# Shaping a nanobody against orotidine 5'-phosphate decarboxylase

An aspartate on a β-strand, with arginines for neighbours, marks the site addressed here on bacterial orotidine 5'-phosphate decarboxylase, an enzyme of pyrimidine biosynthesis. The binder was a nanobody (VHH), altered in successive steps, each made on and compared with the best design so far, called the baseline. All structures and binding effects described here were predicted by computation, and none was measured in a laboratory.

Target sequence: MTNPVIVALDVPSAEEARALVARLRPVVSFFKVGLELYAAAGMPFVRELVAQGSDVFLDLKFYDIPETVKRAVRQAAASGARFLTVHGSGPVMRAAVEGRESAPLRLLGVTVLTSFDEEDLRDLGYPCRPEDLVELRVRKAREAGLDGIVCSPLEVARVRRLAGPALTLVTPGVRSAGAASADQKRIATPAEALRAGADYIVVGRQITRAADPAAQAVRLLEEVARARRVMPDPAL

Starting nanobody: QVQLVESGGGLVQAEGSLRLSCLVSGDYSPGAWMGWYRQAPGKQREFVARILYAGTITYADSVRGRFTISKDNSKKTLYLQMGSLQPEDTAVYYCRLDDRKEYWGQGTQVTVSS

Folding the sequences together gives this model.
């Protein structure tokens, strides 16, 4: 059974990440390594997590010319990471699939950065609305043979319809209702994201900045379990 | 369609040994990972051992030196040889195969009595 919770290690050092992982591992064993931690700790830390039996989501949003992405994905596949994000065009996505070869690494396409609105797209020169770009990116990801999509909670239901049941949906921007403040009204709860069609949810500071991260993680898992009992899926 | 069936669990005295088997049916890629996990009552499922796609083997610290993972590709079977068993090894043991999709068996109970 797959636990749907991924904890984002958005900290500036391997030392801090290691301390968090040690606290969390009895409860959660799937961690996201993003740009900040990767820049500080690199692939050696990713391999360390994998060797300890953790699953790793490498959220590096690979985007470069196709040959460079292909070679970089080959390295990510060799690391034992479970998820890797890829950004950009169809040719870049196809190159990522080539670089993954037969490894079990799952490649996740990025639709639109969560902070982008119509003005951001115009600034980049795109003559379309965010929802149009989301649809295009999902289609390109499917055509290229990617395994899933990373999308915001606001997009999950639409992306699930566009992607169908086979693609994995991973949703950052999830926070429990008790942790939410007035300044984050676009944040979904775990139950909302899962009901909308997410396979995995990414939770960050609610866990990592808590006084007791392990206790917060337990409460989150109980919340997820309650939400899943309402859904007709018997998976643990 | 990949399916996993575990066998070999049972009741054993402390310091005893068991060998678990996981028979894999269906087609899977040569790059697939295979491993063992376990879940004690009231706890989350935890990693025990796995064989990565390049053949690298890793173990949880709690079982290193006592358990040995192996596979027989001709029989499509993953094994876990468990020695020096202790009561804290009591759990349901699950086989996992990861082939761009995650597959789990239904588990086999291991009970270690003191």
């Amino acid at each position: 059974m797959t636990n749907p919770v991924i904890v984002a290690l958005d900290v500036p050092s391997a030392e801090e990440a290691r301390a968090l992982v040690a606290r969390l591992r009895p409860v959660v064993s799937f961690f996201k390594v993003g740009l900040e931690l990767y820049a500080a700790a690199g692939m050696p830390f990713v391999r360390e997590l994998v060797a300890q039996g953790s699953d790793v989501f490498l959220d590096l949003k690979f985007y470069d010319i196709p040959e460079t992405v292909k070679r970089a994905v080959r390295q990510a596949a060799a690391s034992g990471a479970r998820f890797l994000t890829v950004h950009g065009s169809g040719p870049v996505m196809r190159a990522a699939v080539e670089g993954r070869e037969s490894a079990p690494l799952r490649l996740l396409g990025v639709t639109v950065l969560t902070s982008f609105d119509e003005e951001d797209l115009r600034d980049l020169g795109y003559p379309c609305r965010p929802e149009d770009l989301v649809e295009l990116r999902v289609r390109k990801a499917r055509e290229a043979g990617l395994d899933g999509i990373v999308c915001s909670p606001l997009e999950v239901a639409r992306v699930r319809r566009l992607a169908g049941p086979a693609l994995t949906l991973v949703t950052p921007g999830v926070r429990s209702a008790g942790a939410a403040s007035a300044d984050q009204k676009r944040i979904a709860t775990p139950a909302e994201a899962l009901r909308a069609g997410a396979d995995y949810i990414v939770v960050g500071r609610q866990i990592t900045r808590a006084a007791d991260p392990a206790a917060q993680a337990v409460r989150l898992l109980e919340e997820v379990a309650r939400a899943r009992r309402v859904m007709p899926d018997p998976a643990l | 369609q990949v399916q996993l069936v575990e066998s070999g669990g049972g009741l054993v005295q402390a310091e005893g040994s068991l060998r678990l088997s996981c028979l894999v049916s269906g087609d899977y890629s040569p790059g697939a990972w295979m491993g063992w996990y376990r879940q004690a009552p009231g706890k989350q499922r935890e990693f025990v051992a796995r064989i990565l796609y390049a053949g690298t083997i890793t173990y949880a610290d709690s079982v290193r030196g006592r358990f040995t993972i192996s596979k027989d590709n001709s029989k499509k079977t993953l094994y876990l040889q468990m020695g020096s068993l202790q009561p804290e090894d009591t759990a349901v043991y699950y086989c996992r195969l990861d082939d761009r999709k995650e597959y789990w068996g239904q588990g086999t109970q291991v009970t270690v009595s003191s």

Residues are numbered sequentially along each chain, not by an antibody convention. In the starting model, that aspartate, target D55, formed salt bridges with binder R50 in CDR2 and R96 in CDR3. CDR2 also lay against the helix bearing target V50 and A51, CDR3 met target R82 and R106, and all three CDRs touched the target loop containing S102 and P104.

## Step 1: D99→M

Replacing binder D99 in CDR3 with methionine was predicted to be deleterious, and the starting design remained the baseline. Either side chain only grazed target P104. Elsewhere, binder W33 gained contact with target R82 and binder R100 paired with target D147, but binder S29, Q44 and R100 lost contacts with target S102, L221 and P104, respectively. The longer, hydrophobic side chain may have shifted the interface without finding useful packing of its own.

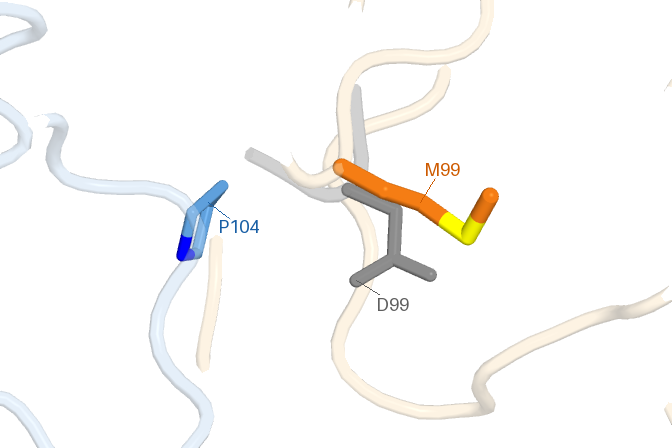
Binder D99→M beside target P104, with the old side chain in gray, the new one in orange and the target in blue. In every panel, a dashed line is a polar contact in that particular model; the description keeps to bonds found in a majority of the models.

## Step 2: R100→E and E102→S

Together, the CDR3 changes R100→E and E102→S produced a large predicted loss and were discarded. In the baseline, binder R100 rested against target R100 and P104 and hydrogen-bonded through its backbone to target R106, while binder E102 formed a salt bridge with target R82. The variant could not be placed reliably on the target. The charge reversal, the removal of the salt bridge, or both could have been responsible.

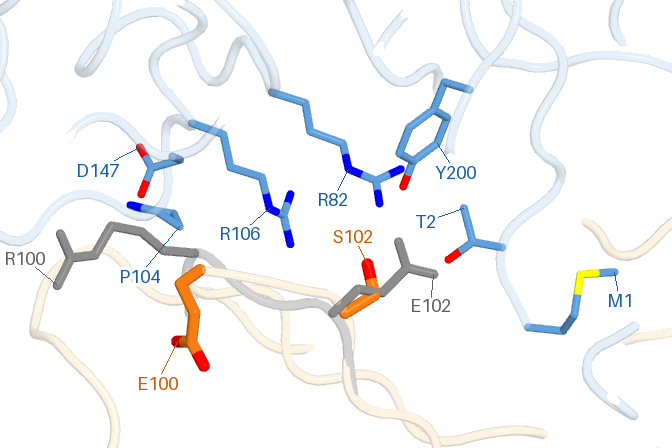
Binder R100→E and E102→S, overlaid on the earlier design's pose, near target R82, P104, R106 and D147.

## Step 3: G31→D and T58→Y

Combining G31→D in CDR1 with T58→Y in CDR2 was predicted to be beneficial, and both entered the baseline. Binder G31 had only brushed target S102 and P104, whereas aspartate lay against S102 and hydrogen-bonded to it. Binder Y58 contacted target A51, as threonine had, but offered a broader surface.

Among other shifts, binder S29 lost its hydrogen bond to the target S102 backbone, binder D98 lost its salt bridge with target R82, and binder W33 gained packing against target A81 and R82. Either change could plausibly have helped, and their effects could not be separated.

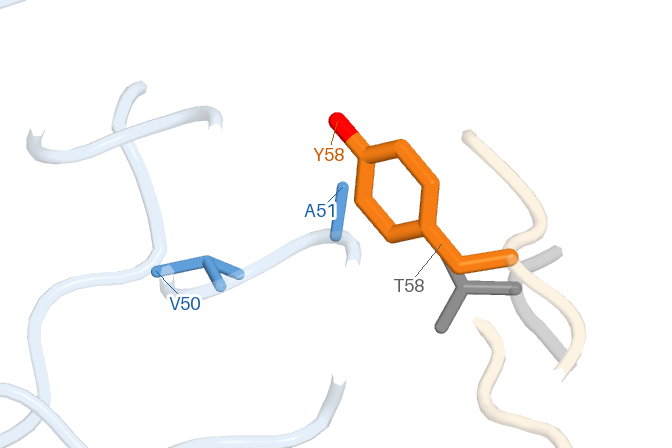
Binder T58→Y beside target V50 and A51.

## Step 4: W33→N

With W33→N in CDR1, predicted binding was stronger, and the change was carried forward. The tryptophan had spread across target G80, A81, R82 and P104, of which asparagine retained only P104. However, binder D98 recovered its salt bridge with target R82 and binder R100 settled against target R106, although binder E102 came near the like-charged target D55. The bulky indole may have crowded target R82, so that a small polar residue left more room for charge pairing.

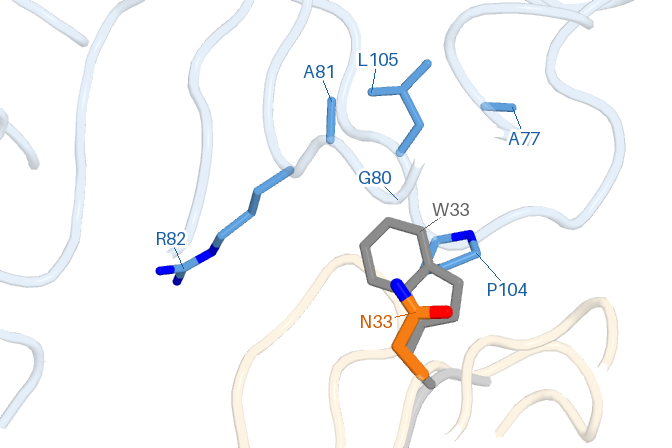
Binder W33→N with target G80, A81, R82 and P104.

## Step 5: Y58→R

The CDR2 change Y58→R was predicted to diminish binding, so tyrosine stayed. In this baseline, binder Y58 covered target V50 and A51, while arginine reached only A51. A flat aromatic ring probably suited this small nonpolar patch of helix better than a flexible, charged chain did.

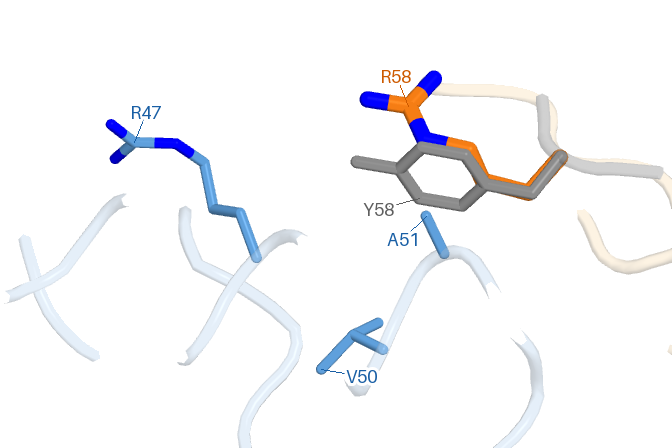
Binder Y58→R near target R47, V50 and A51.

## Step 6: R100→Q

Changing binder R100 in CDR3 to glutamine was predicted to be damaging, and the baseline stood. Glutamine preserved the backbone hydrogen bond to target R106 but gave up packing against target R100, P104 and R106. It also removed a positive charge from the vicinity of target R100. Any relief of that repulsion was apparently outweighed by what the long arginine side chain had contributed.

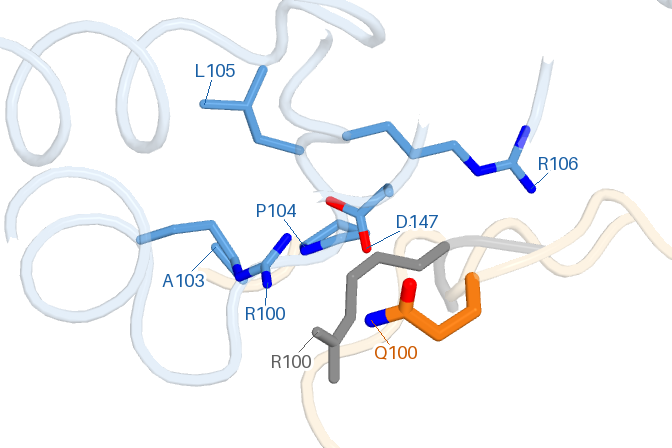
Binder R100→Q among target R100, P104, R106 and D147.

## Step 7: L52→S and K101→D

Predicted binding was much weaker with L52→S in CDR2 and K101→D in CDR3, and neither was kept. Binder L52 had made hydrophobic contact with target V50, while binder K101 had only skimmed target R106. No dependable model of the new complex emerged. Serine would offer little nonpolar surface to the valine, but the extra negative charge in an already acidic CDR3 could also have mattered.

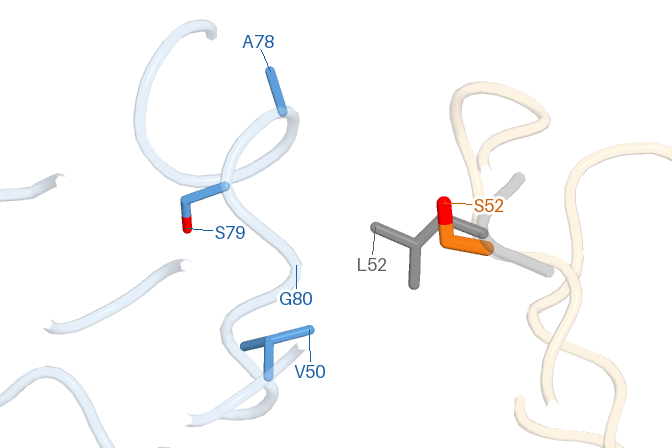
Binder L52→S with target V50, A78, S79 and G80.

## Step 8: L52→E and R100→K

Pairing L52→E in CDR2 with R100→K in CDR3 was predicted to be strongly deleterious, leaving the baseline as it was. Unlike leucine, glutamate scarcely reached target V50. Lysine kept the backbone hydrogen bond to target R106 and stayed near the like-charged target R100, but lost the arginine's packing.

Binder R50 also lost its salt bridge with target D55 and its hydrogen bond to the target S54 backbone. New hydrogen bonds from binder K101 to target R106 and from binder E102 to target T2 evidently did not compensate. A carboxylate at binder position 52 may have disturbed nearby R50, although neither change was tested alone.

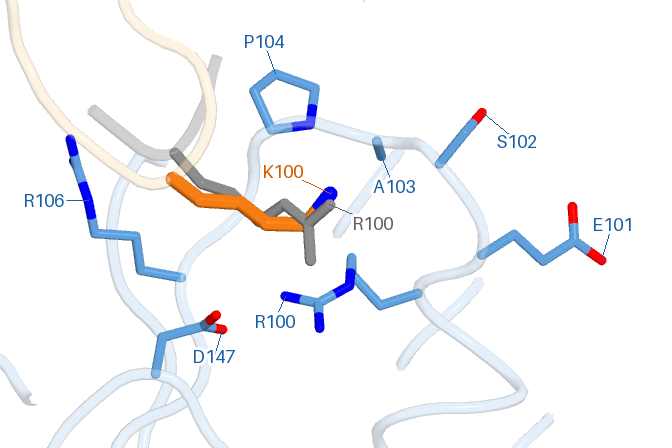
Binder R100→K among target R100, A103, P104, R106 and D147.

## Step 9: T56→D

The CDR2 change T56→D was predicted to be advantageous and became part of the baseline. Threonine had made no consistent contact with the target. Aspartate touched target R47 and A78 only lightly, and binder Y58 lost its contact with target V50. These contacts hardly explain the gain, though longer-range attraction to the positive target R47 is a possible cause.

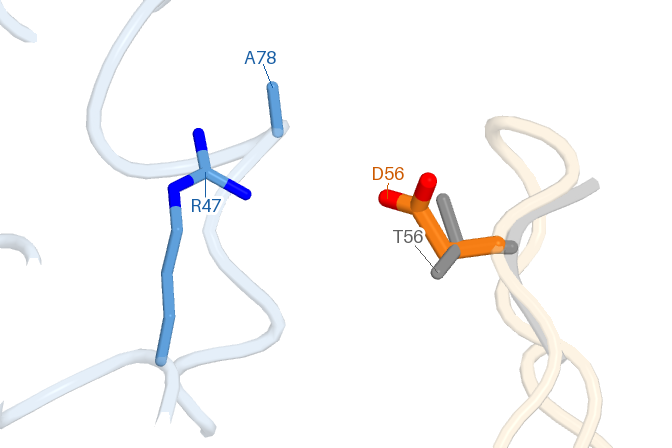
Binder T56→D near target R47 and A78.

## Step 10: D56→E

Lengthening the same binder side chain through D56→E was predicted to be neutral, and aspartate was retained. Glutamate lacked even the light contacts with target R47 and A78. Its similar performance suggests that negative charge mattered more here than an exact fit.

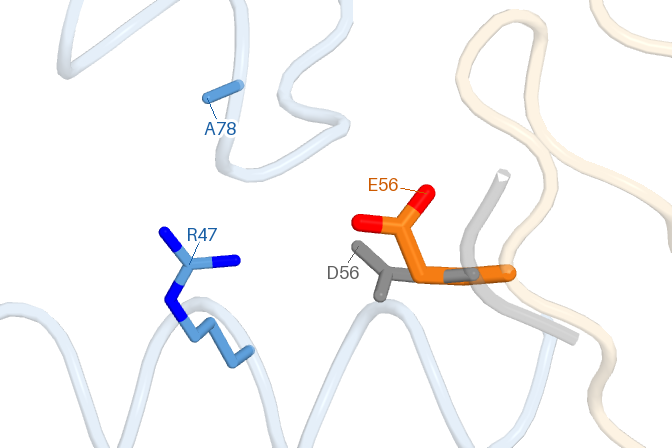
Binder D56→E near target R47 and A78.

## Step 11: Y58→F

The change Y58→F in CDR2 was predicted to be tolerated, with no clear gain, so the baseline kept tyrosine. Both rings rested on target A51. Phenylalanine differs only in lacking the hydroxyl, which therefore seemed to contribute little.

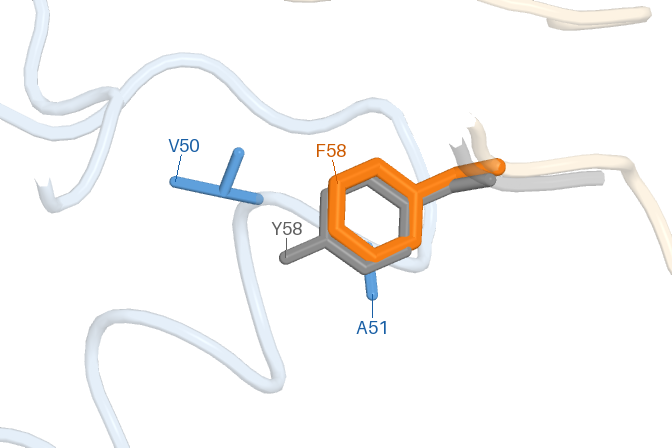
Binder Y58→F beside target V50 and A51.

## Step 12: D99→G

Predicted binding was essentially unchanged by D99→G in CDR3, and the change was not adopted. Aspartate had made only glancing contact with target P104, whereas glycine formed a backbone hydrogen bond to target R106. Binder D98 gained packing against target R82 but approached the like-charged target D55, and binder N33 and Y53 lost contact with target P104 and A77, respectively. These shifts may have cancelled out. Because the aspartate appeared dispensable, the loss in step 1 more likely came from introducing methionine.

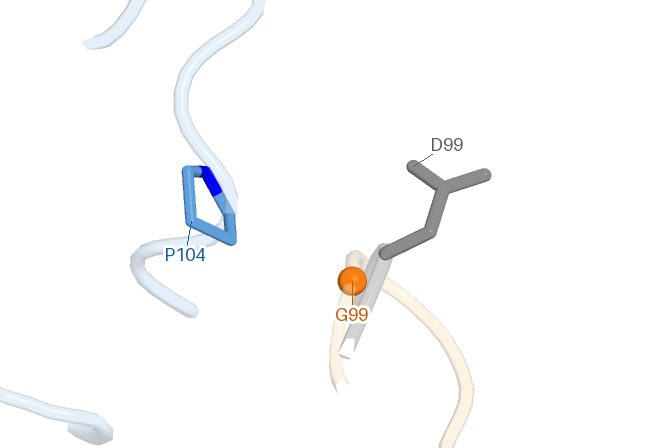
Binder D99→G beside target P104.

## Step 13: D98→Q

The CDR3 change D98→Q gave a predicted loss and was set aside. Binder D98 had formed salt bridges with target R82 and R106. Glutamine lay against R82 and hydrogen-bonded to the target P104 backbone, but a neutral amide cannot form ion pairs. This basic patch of the target appeared to favor a negative charge.

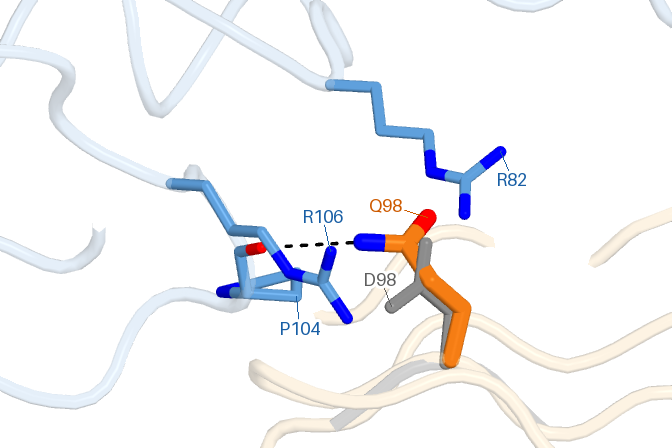
Binder D98→Q with target R82, P104 and R106.

## Step 14: R50→I

Replacing binder R50 in CDR2 with isoleucine was predicted to be severely damaging, so arginine remained. It had hydrogen-bonded to the backbone of target V50 and S54, lain against G53 and formed a salt bridge with D55. The variant had no trustworthy placement on the target. A short, branched hydrocarbon supplies neither the charge nor the hydrogen-bond donors of a guanidinium group, so the change probably removed an anchor.

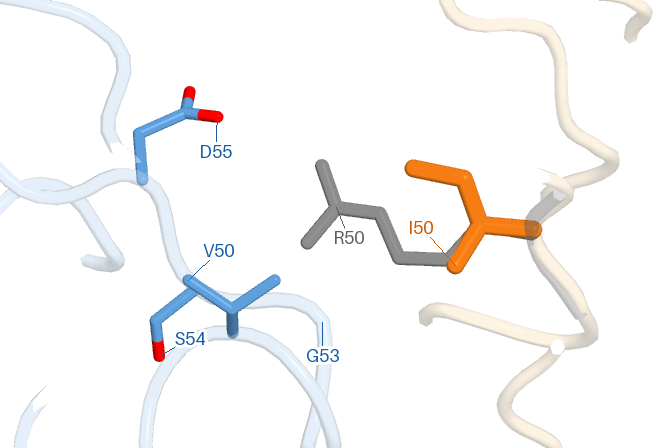
Binder R50→I, overlaid on the earlier design's pose, with target V50, G53, S54 and D55.

## Step 15: Y58→L and Y59→F

With Y58→L and Y59→F in CDR2, predicted binding was weaker, and both changes were dropped. Leucine contacted target V50 as well as A51, while either ring at binder position 59 only grazed A51. Farther away, binder R100 lost a salt bridge that it made with target D147 in the baseline. The local contacts do not explain the result. The missing salt bridge or the loss of the ring at position 58 may have contributed, but neither change was isolated.

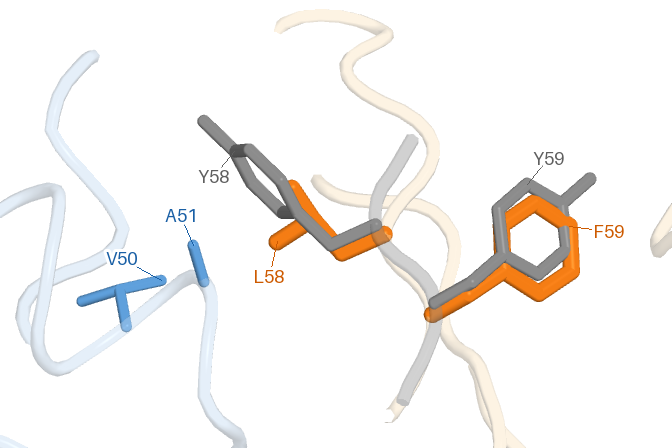
Binder Y58→L and Y59→F beside target V50 and A51.

## The resulting design

The best design overall came from step 9 and carried G31→D, W33→N, T56→D and T58→Y. Its predicted binding was much stronger than that of the starting nanobody, and its interface was modelled with confidence.

Final nanobody: QVQLVESGGGLVQAEGSLRLSCLVSGDYSPDANMGWYRQAPGKQREFVARILYAGDIYYADSVRGRFTISKDNSKKTLYLQMGSLQPEDTAVYYCRLDDRKEYWGQGTQVTVSS

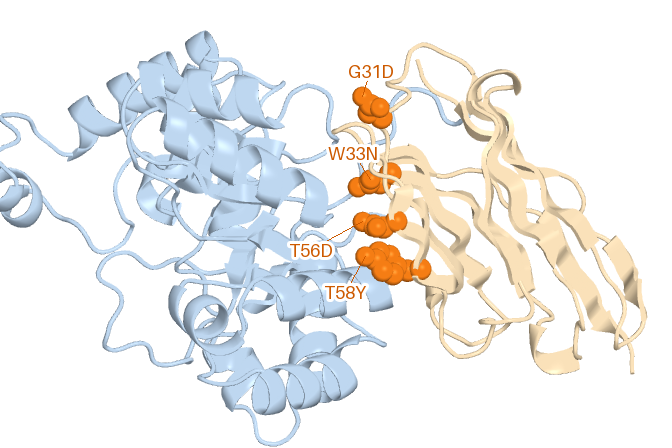
The final complex, with the target in pale blue, the binder in pale orange and the side chains that differ from the start as orange spheres.

## What the target wants from a binder

The predictions favored a core of matched charges: binder R50 against target D55 and the adjoining backbone, binder D98 against target R82 and R106, and binder R100 lying along target P104 and R106 while pairing with D147. Replacing any of these alone weakened predicted binding, most sharply at R50. Binder R96 and E102 added salt bridges to target D55 and R82, respectively, and binder F47, L52 and Y53 supplied packing, although their individual contributions were not established.

Around that core, the predictions favored small, polar asparagine over tryptophan at binder position 33, an acidic residue at 56, and an aromatic ring at 58 over target A51. Aspartate at binder position 31 hydrogen-bonded to target S102, but was tested only alongside T58→Y.

The predictions argued against neutralizing the core charges, or placing arginine at binder position 58 or methionine at 99. They also cautioned against a polar replacement for binder L52, with less certainty because both such variants carried a second change.